# An antibody Fv against an XRE family transcriptional regulator

A glutamate on a loop of the target, an XRE family transcriptional regulator from Gammaproteobacteria, meets both chains of the starting antibody Fv. The site around it is largely helical and mixes exposed aliphatic side chains with charged ones. Every structure here, and every effect on binding, is computed rather than measured.

Target: MKTNDESPFPKRLKEARKAKGLSQKQLGILAGMDQFAASARMNQYEKGVHSPDFKTVKALADILEVPTAYLYCVEDELANKILNFMN

Starting design: VH: QVQLVQSGAEVKKPGASVKVSCKASGYTFDDYFINWMRQAPGQGLEWMGWIYSKTGNAKYADKFQGRVTFTLDTSISTAYMELSRLRSDDTAVYYCARGLGVGSSYFAYWGQGTLVTVSS VL: DVVMTQSPLSLPVTLGQPASISCRSSQSFAGSSGKNNLHWYLQKPGQSPQLLIYKISNRASGVPDRFSGSGSGTDFTLKISRVEAEDVGVYYCMQSVQMPYTFGQGTKLEIK

Predicted complex (target, then binder):
């Protein structure tokens, strides 16, 4: 059961990262994070412990080939529709 | 206008290495991934991997891991693919390609191809 | 690795008639955030591949509306409503739902 109080960002980020075949470290480095901090920072985002700023969200979304809105979309059906607006 | 112009055809002997260049123009080179594919004569396409021009990080298909290296010279907007320990079944046309967007995994722009022939 | 299987492999078509090409994946893409990463390319004789359709159904710039794509799960289709002489070549589907990205073996379209 999904609660409306939880951010979808950790879940959406993890799913998009796995779809690209990237580790947390690899994605963090691609997004411009320091190689010694990338894994920890990405893990914190995927566990919901820490939230990235917008510049970081934009970099992650560009690399993962998803709209920024997808990462914040609670509704699964709408999230799927958002993915179709990539053009 | 986005263009990817590759280096010319090469003939190599088994065991040698080849390095194919891919010079980009018409866009901000640093912002995009470059993907590499190959196509053996009369056969289909095969993805070899990508390199992210901004960071130099690369991903290789497992089949090529250990034999292929992607590199960059950002000062001349050029990506390189080097394949070592060549075998006769590496004879193929090699392509570089770029997606529509930064991380796009579908290739809207292709180089003209570079034929690499491996024969004894 | 995801295996992409195209059918038919050879497709002779009378000019002006419709054509349909099937692409089937060895794994379902349902449930993935990248599930729509199924694309089609045309390689005309002597040329590099060119993008026709991306993300199942979106036509690339300059691609005529007689080309359409559809499908989901494991089964995907490219249709040409009326084949023209310029459509001759080899058609490839490609999945980029997961690495390694993989292509179908190609469908050679020829005019009868």
């Amino acid at each position: 059961m999904k609660t409306n109080d939880e951010s979808p960002f950790p879940k959406r980020l993890k799913e998009a990262r796995k779809a690209k075949g990237l580790s947390q470290k690899q994605l963090g480095i691609l997004a411009g994070m320091d190689q010694f901090a990338a894994s920890a920072r990405m893990n914190q985002y995927e566990k919901g412990v820490h939230s990235p700023d917008f510049k970081t969200v934009k970099a992650l979304a560009d690399i993962l080939e998803v709209p920024t809105a997808y990462l914040y979309c609670v509704e699964d059906e709408l999230a799927n529709k958002i993915l179709n607006f990539m053009n | 206008q986005v263009q990817l112009v590759q280096s010319g055809a090469e003939v190599k002997k088994p065991g040698a290495s080849v390095k194919v260049s891919c010079k980009a123009s018409g866009y901000t080179f640093d912002d995009y991934f470059i993907n590499w594919m190959r196509q053996a004569p009369g056969q289909g396409l095969e993805w070899m991997g990508w390199i992210y021009s901004k960071t130099g990080n690369a991903k290789y298909a497992d089949k090529f891991q250990g034999r292929v290296t992607f590199t960059l010279d950002t000062s001349i907007s050029t990506a390189y693919m080097e394949l070592s320990r060549l075998r006769s079944d590496d004879t193929a046309v090699y392509y570089c390609a770029r997606g529509l967007g930064v991380g796009s995994s579908y290739f809207a722009y292709w180089g003209q191809g570079t034929l690499v022939t491996v024969s004894s | 690795d995801v295996v992409m299987t195209q059918s038919p492999l050879s497709l002779p078509v009378t000019l002006g008639q419709p054509a349909s090409i099937s692409c089937r994946s060895s794994q379902s893409f349902a449930g993935s955030s990248g599930k729509n990463n199924l694309h089609w390319y045309l390689q005309k004789p002597g040329q590099s591949p060119q993008l026709l359709i991306y993300k199942i159904s979106n036509r690339a710039s300059g691609v005529p509306d007689r080309f359409s794509g559809s499908g989901s799960g494991t089964d995907f289709t490219l249709k040409i409503s009326r084949v023209e002489a310029e459509d001759v070549g080899v058609y490839y589907c490609m999945q980029s739902v997961q690495m390694p990205y993989t292509f179908g073996q190609g469908t050679k379209l020829e005019i009868k």

The prefixes H: and L: mark the antibody's heavy and light chains, while target residues, such as that glutamate, Glu65, have none. Numbering is sequential along each chain and follows no antibody scheme.

## CDR-L1 and the surface around Ala19

L:G34Y is predicted to bind better than the starting design. The glycine only grazes Ala19, whereas the tyrosine lies against Ala19, Lys20, Leu64 and Val66 and hydrogen-bonds to the backbones of Ala16 and Leu64. A ring that covers nonpolar surface while anchoring its hydroxyl seems to outweigh two losses: the hydrogen bond from H:Gly103 to Lys20 and the salt bridge from L:Lys55 to Glu65. The mutation is carried forward.

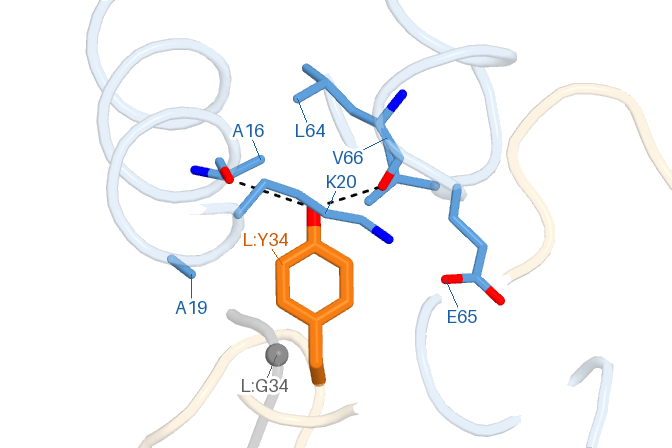
L:G34Y, with the old residue in gray, the new one in orange and target residues, including Ala19, Lys20 and Leu64, in blue. Throughout, dashed lines are the polar contacts of just the one model drawn; some don't hold up in repeat predictions, and the text doesn't count them.

Added to this, L:S33I is expected to enhance affinity. With the tyrosine next door, the serine only brushes Glu15, Tyr70 and Leu83. Isoleucine settles against Glu15, Ala16, Ala19 and Leu83, and its branched hydrocarbon probably suits this mostly nonpolar patch better than a small hydroxyl does. Elsewhere L:Asn58 gains contact with Met86, and L:Tyr34 gives up its bond to Ala16. This variant becomes the best design so far.

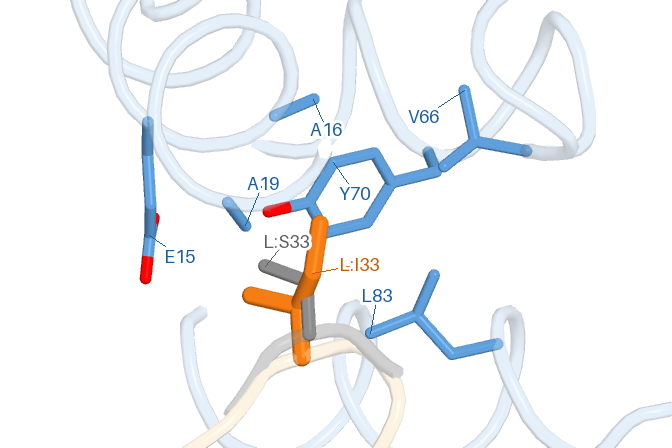
L:S33I beside Glu15, Ala16, Ala19 and Leu83.

The reversion L:Y34G ranks far worse. Glycine keeps no lasting contact, so the packing against Ala19 and Lys20 and the bond to the Leu64 backbone disappear. H:Phe33 also leaves Ile63, and L:Asn37 loses its hydrogen bond to Glu65. The neighbouring isoleucine apparently cannot substitute for the ring, and the tyrosine stays.

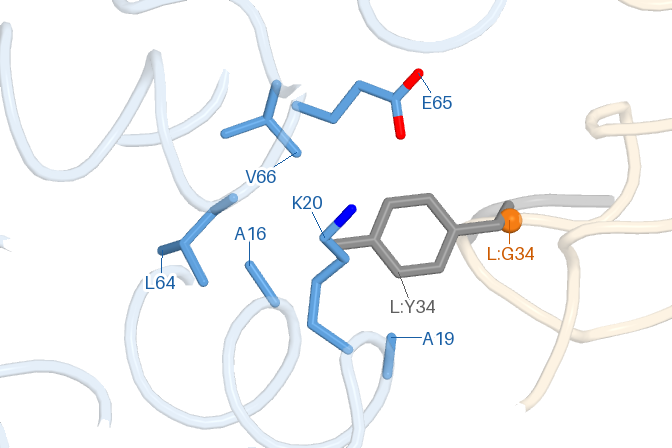
L:Y34G with Ala19, Lys20, Leu64 and Glu65.

## CDR-H2 and the Gly21 loop

H:K59Q leaves predicted binding about the same and is not kept. Glutamine hydrogen-bonds to the backbone of Gly21, which the lysine only skims in this model, while L:Ile33 loses contact with Ala19. The new bond may be worth little more than the bonds to water it replaces.

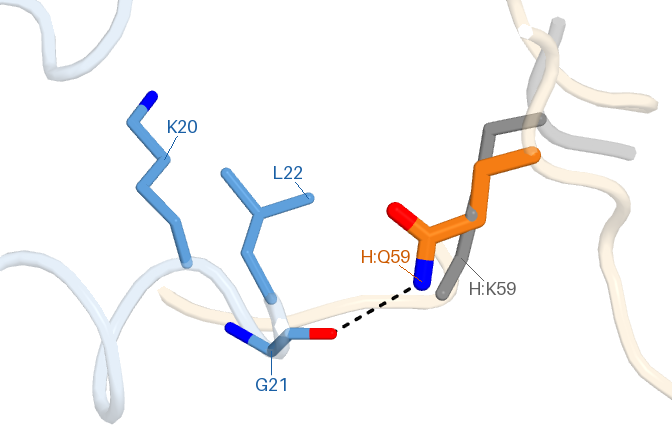
H:K59Q next to Lys20, Gly21 and Leu22.

## CDR-L1 between Ala16 and Leu83

L:I33W is expected to reduce affinity sharply. Tryptophan retains Ala16, Ala19 and Leu83 and trades Glu15 for Val66 and Tyr70, but L:Lys35 loses its hydrogen bond to Asn80 and L:Asn58 comes off Met86. The bulky indole may fit only by displacing other parts of the light chain.

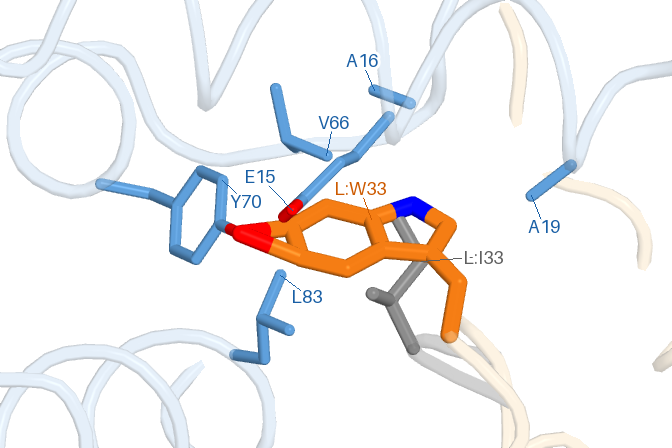
L:I33W among Ala16, Ala19, Val66, Tyr70 and Leu83.

With L:I33A, the design ranks worse than the best so far. Isoleucine's packing gives way to faint contact with Tyr70 and Leu83, and the bond from L:Lys35 to Asn80 goes, although L:Tyr34 regains its bond to Ala16. A methyl group seems too small for a patch that prefers a medium-sized hydrophobe, so isoleucine remains.

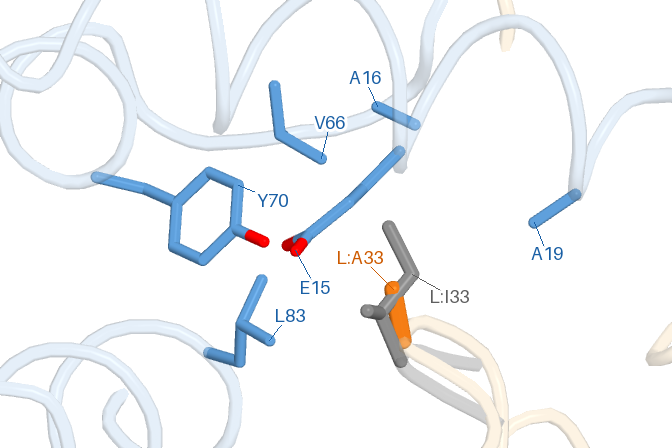
L:I33A facing Ala16, Ala19, Tyr70 and Leu83.

## Around Leu30, Glu65 and Met86

H:T55W makes no appreciable difference to the ranking. Threonine already rests on Leu30, and tryptophan adds a hydrogen bond to that residue's backbone and contact with Gly32. H:Phe33 loses Ile63, however, so gain and loss may cancel. Threonine is retained.

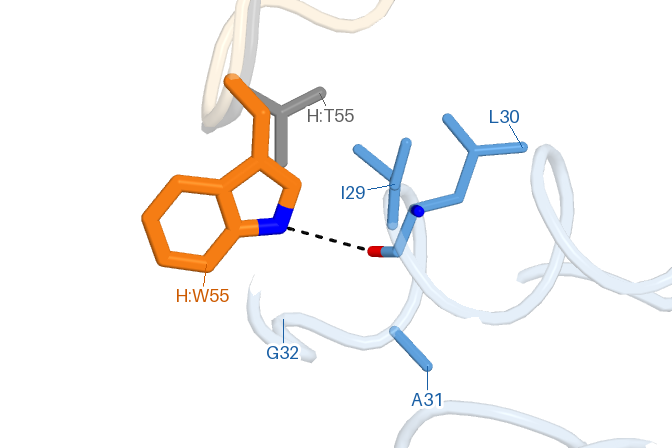
H:T55W near Ile29, Leu30 and Gly32.

H:Y106L is predicted to bind about as well as the best design so far and is set aside. Either side chain makes only glancing contact with Glu65, suggesting that the ring contributes little here. Other contacts shift: L:Ile33 exchanges Ala19 and Leu83 for Tyr70, L:Lys55 bonds to the Leu83 backbone, and H:Phe33 leaves Ile63.

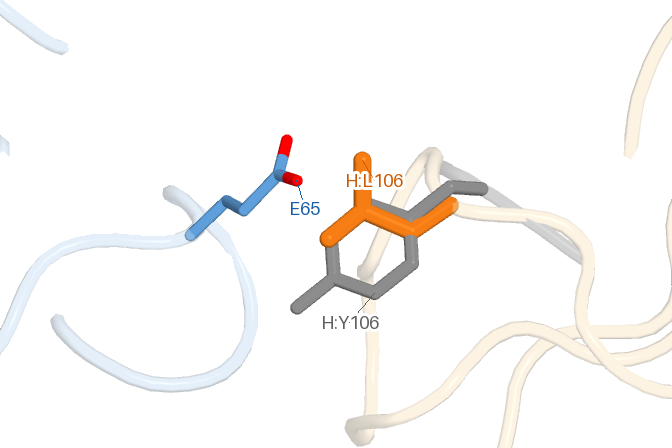
H:Y106L beside Glu65.

Expected affinity is essentially unchanged by L:S57N, which is not adopted. Serine has no persistent target contact, and the slightly longer asparagine only just reaches Met86, probably too lightly to matter.

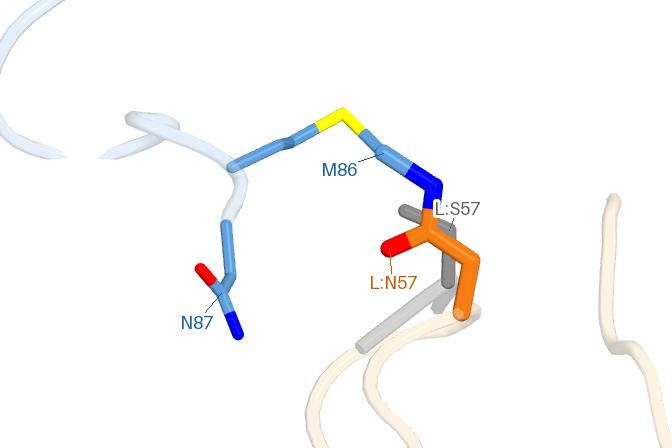
L:S57N with Met86 and Asn87.

The variant H:Y52I is predicted to bind worse. Isoleucine keeps the tyrosine's contact with Leu30 and adds Gln26, while H:Lys54 moves onto Ile29 and Leu30 and H:Thr55 shifts from Leu30 to Ile29. But H:Trp50 loses Leu30 and H:Phe33 loses Ile63. The flat tyrosine ring may hold these other aromatics in place, and it is kept.

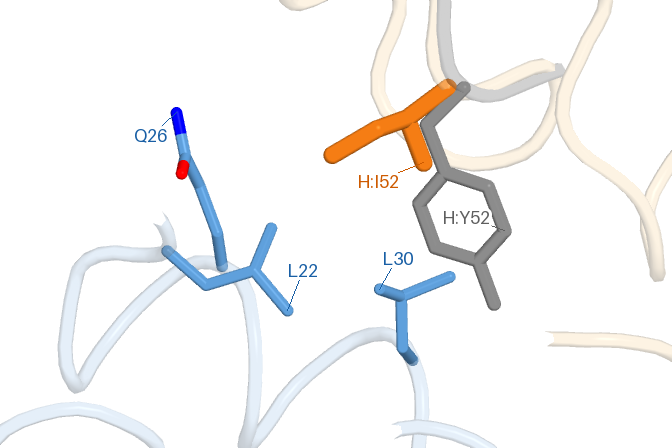
H:Y52I with Leu22, Gln26 and Leu30, the old binder laid onto the new pose.

## CDR-H3 along Asp62 and Glu65

H:G103P ranks far worse and is rejected. Glycine makes a backbone-to-backbone hydrogen bond with Asp62, whereas proline merely rests against that residue. Proline has no amide hydrogen and restricts backbone angles, either of which could explain the lost bond. The disruption spreads, separating H:Val102 from Asp62, H:Thr55 from Leu30 and L:Asn37 from Glu65.

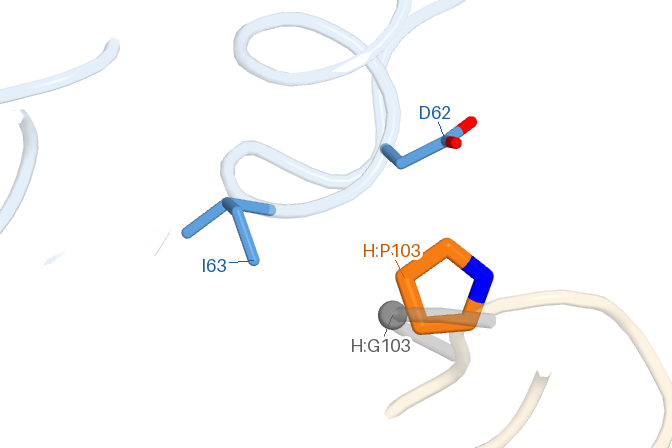
H:G103P against Asp62 and Ile63.

One position along, H:S104N is expected to reduce affinity. The serine hardly meets Glu65, while the asparagine bonds to it through its own backbone, and L:Asn37 loses its bond to the same glutamate. That exchange of partners appears unfavorable, so serine stays.

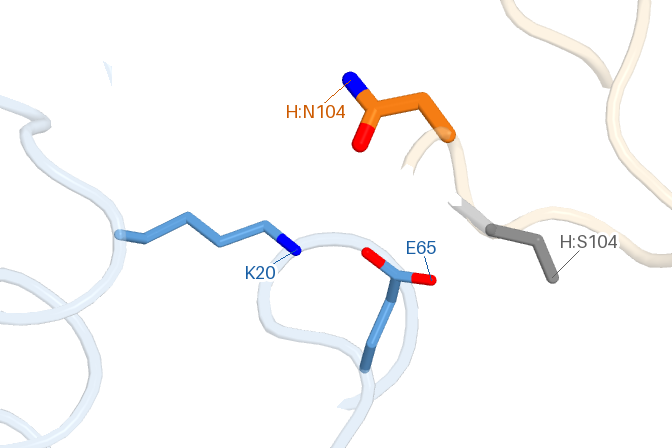
H:S104N with Lys20 and Glu65, the old binder superimposed on the new pose.

## Across the heavy- and light-chain loops

H:K54R ranks level with the best design so far and is not carried forward. Neither side chain holds a contact with the target, and the positive charge is conserved, which fits a neutral result.

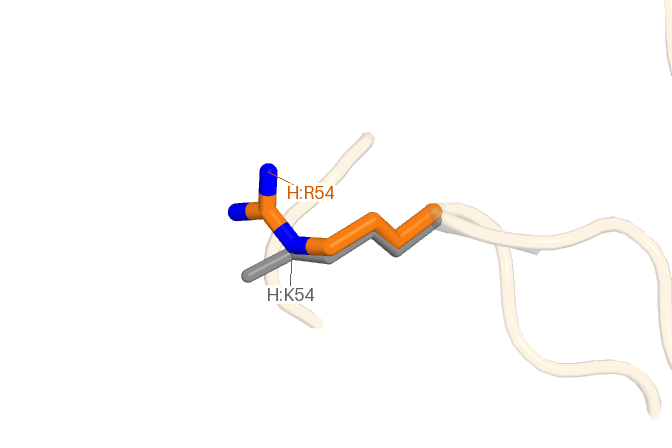
H:K54R, with no target residue close enough to draw.

Together, H:S104P and L:K35P are predicted to bind far worse, and both are dropped. H:Pro104 presses against Glu65, which the serine only grazes, and the bond from L:Asn37 to Glu65 is again lost. L:Pro35 replaces the lysine's hydrogen bond to Asn80 with a faint touch on Asn84. Stiffening either loop could be responsible, and this variant cannot separate the two.

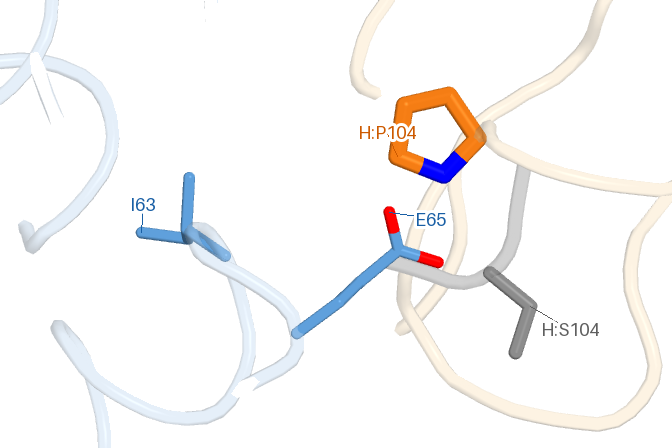
H:S104P with Ile63 and Glu65, the old binder overlaid on the new pose.

The pair H:D30T and H:N57L is expected to enhance affinity. Position H:30 makes no lasting target contact as either aspartate or threonine. At H:57, asparagine only skims Ile29 and Leu30, whereas leucine packs against both and against Gln26. Matching an aliphatic side chain to this nonpolar helix face is the likelier explanation, though neither mutation is tested alone. Both are carried forward.

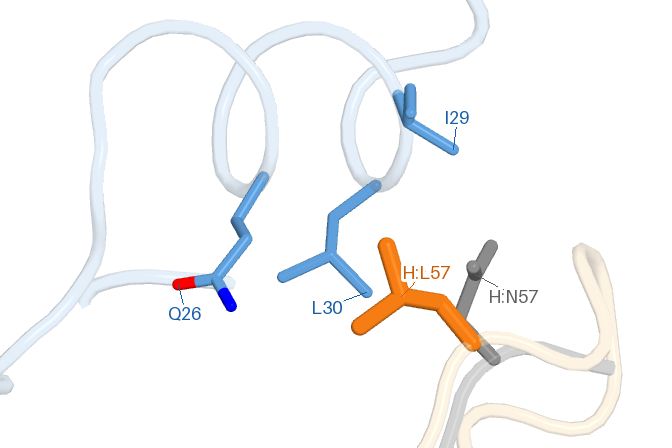
H:N57L against Gln26, Ile29 and Leu30.

On that background, L:N58Y ranks about the same and is not kept. Tyrosine preserves the asparagine's contact with Met86 and adds a hydrogen bond to the Asn84 backbone, while L:Lys55 also reaches Met86. The contacts do not explain why these additions bring no benefit.

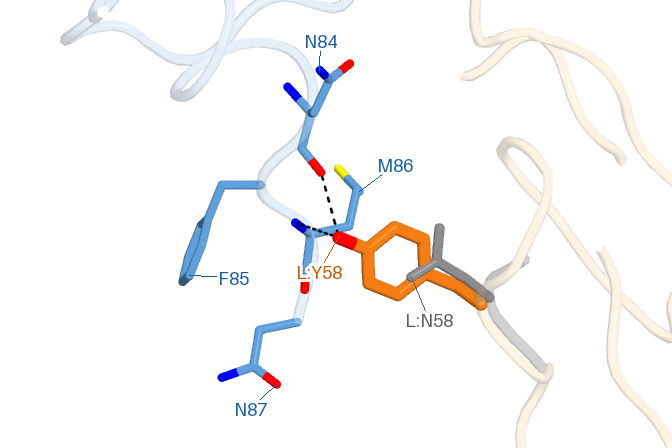
L:N58Y alongside Asn84, Phe85, Met86 and Asn87.

## The whole interface

The best design overall carries L:S33I, L:G34Y, H:D30T and H:N57L. It ranks far better than the start, and its interface is predicted with confidence.

Final design: VH: QVQLVQSGAEVKKPGASVKVSCKASGYTFTDYFINWMRQAPGQGLEWMGWIYSKTGLAKYADKFQGRVTFTLDTSISTAYMELSRLRSDDTAVYYCARGLGVGSSYFAYWGQGTLVTVSS VL: DVVMTQSPLSLPVTLGQPASISCRSSQSFAGSIYKNNLHWYLQKPGQSPQLLIYKISNRASGVPDRFSGSGSGTDFTLKISRVEAEDVGVYYCMQSVQMPYTFGQGTKLEIK

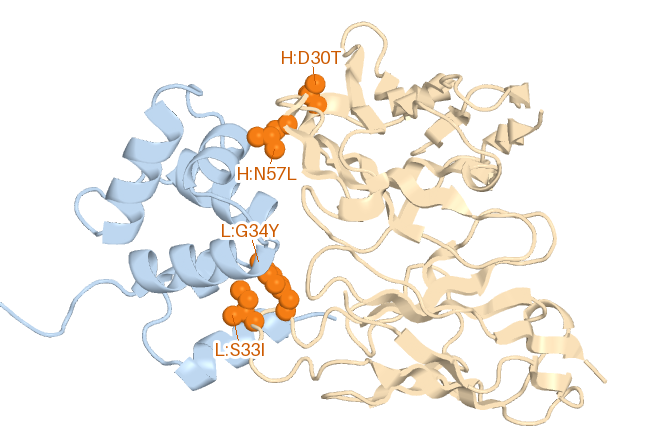
The final complex, with the target in pale blue, the binder in pale orange and side chains that differ from the start as orange spheres.

In CDR-L1, the predictions favor a tyrosine at L:34 that covers Ala19 and Lys20 and bonds to the Leu64 backbone, next to a medium-sized branched hydrophobe at L:33. Around Leu30 they favor the aromatic group of H:Phe33, H:Trp50 and H:Tyr52, probably helped by leucine at H:57. The preferred polar arrangement keeps glycine at H:103 for its backbone bond to Asp62 and serine at H:104, with H:Ser105 and L:Asn37 bonded to Glu65 and L:Lys35 to Asn80. Every variant that loses the L:Asn37 or L:Lys35 bond ranks worse, although always alongside other changes.

The predictions argue against glycine at L:34, alanine or tryptophan at L:33, isoleucine at H:52, proline at H:103, asparagine at H:104, and paired prolines at H:104 and L:35. Extra hydrogen bonds to the target's backbone from H:55, H:59 or L:58 bring no predicted gain.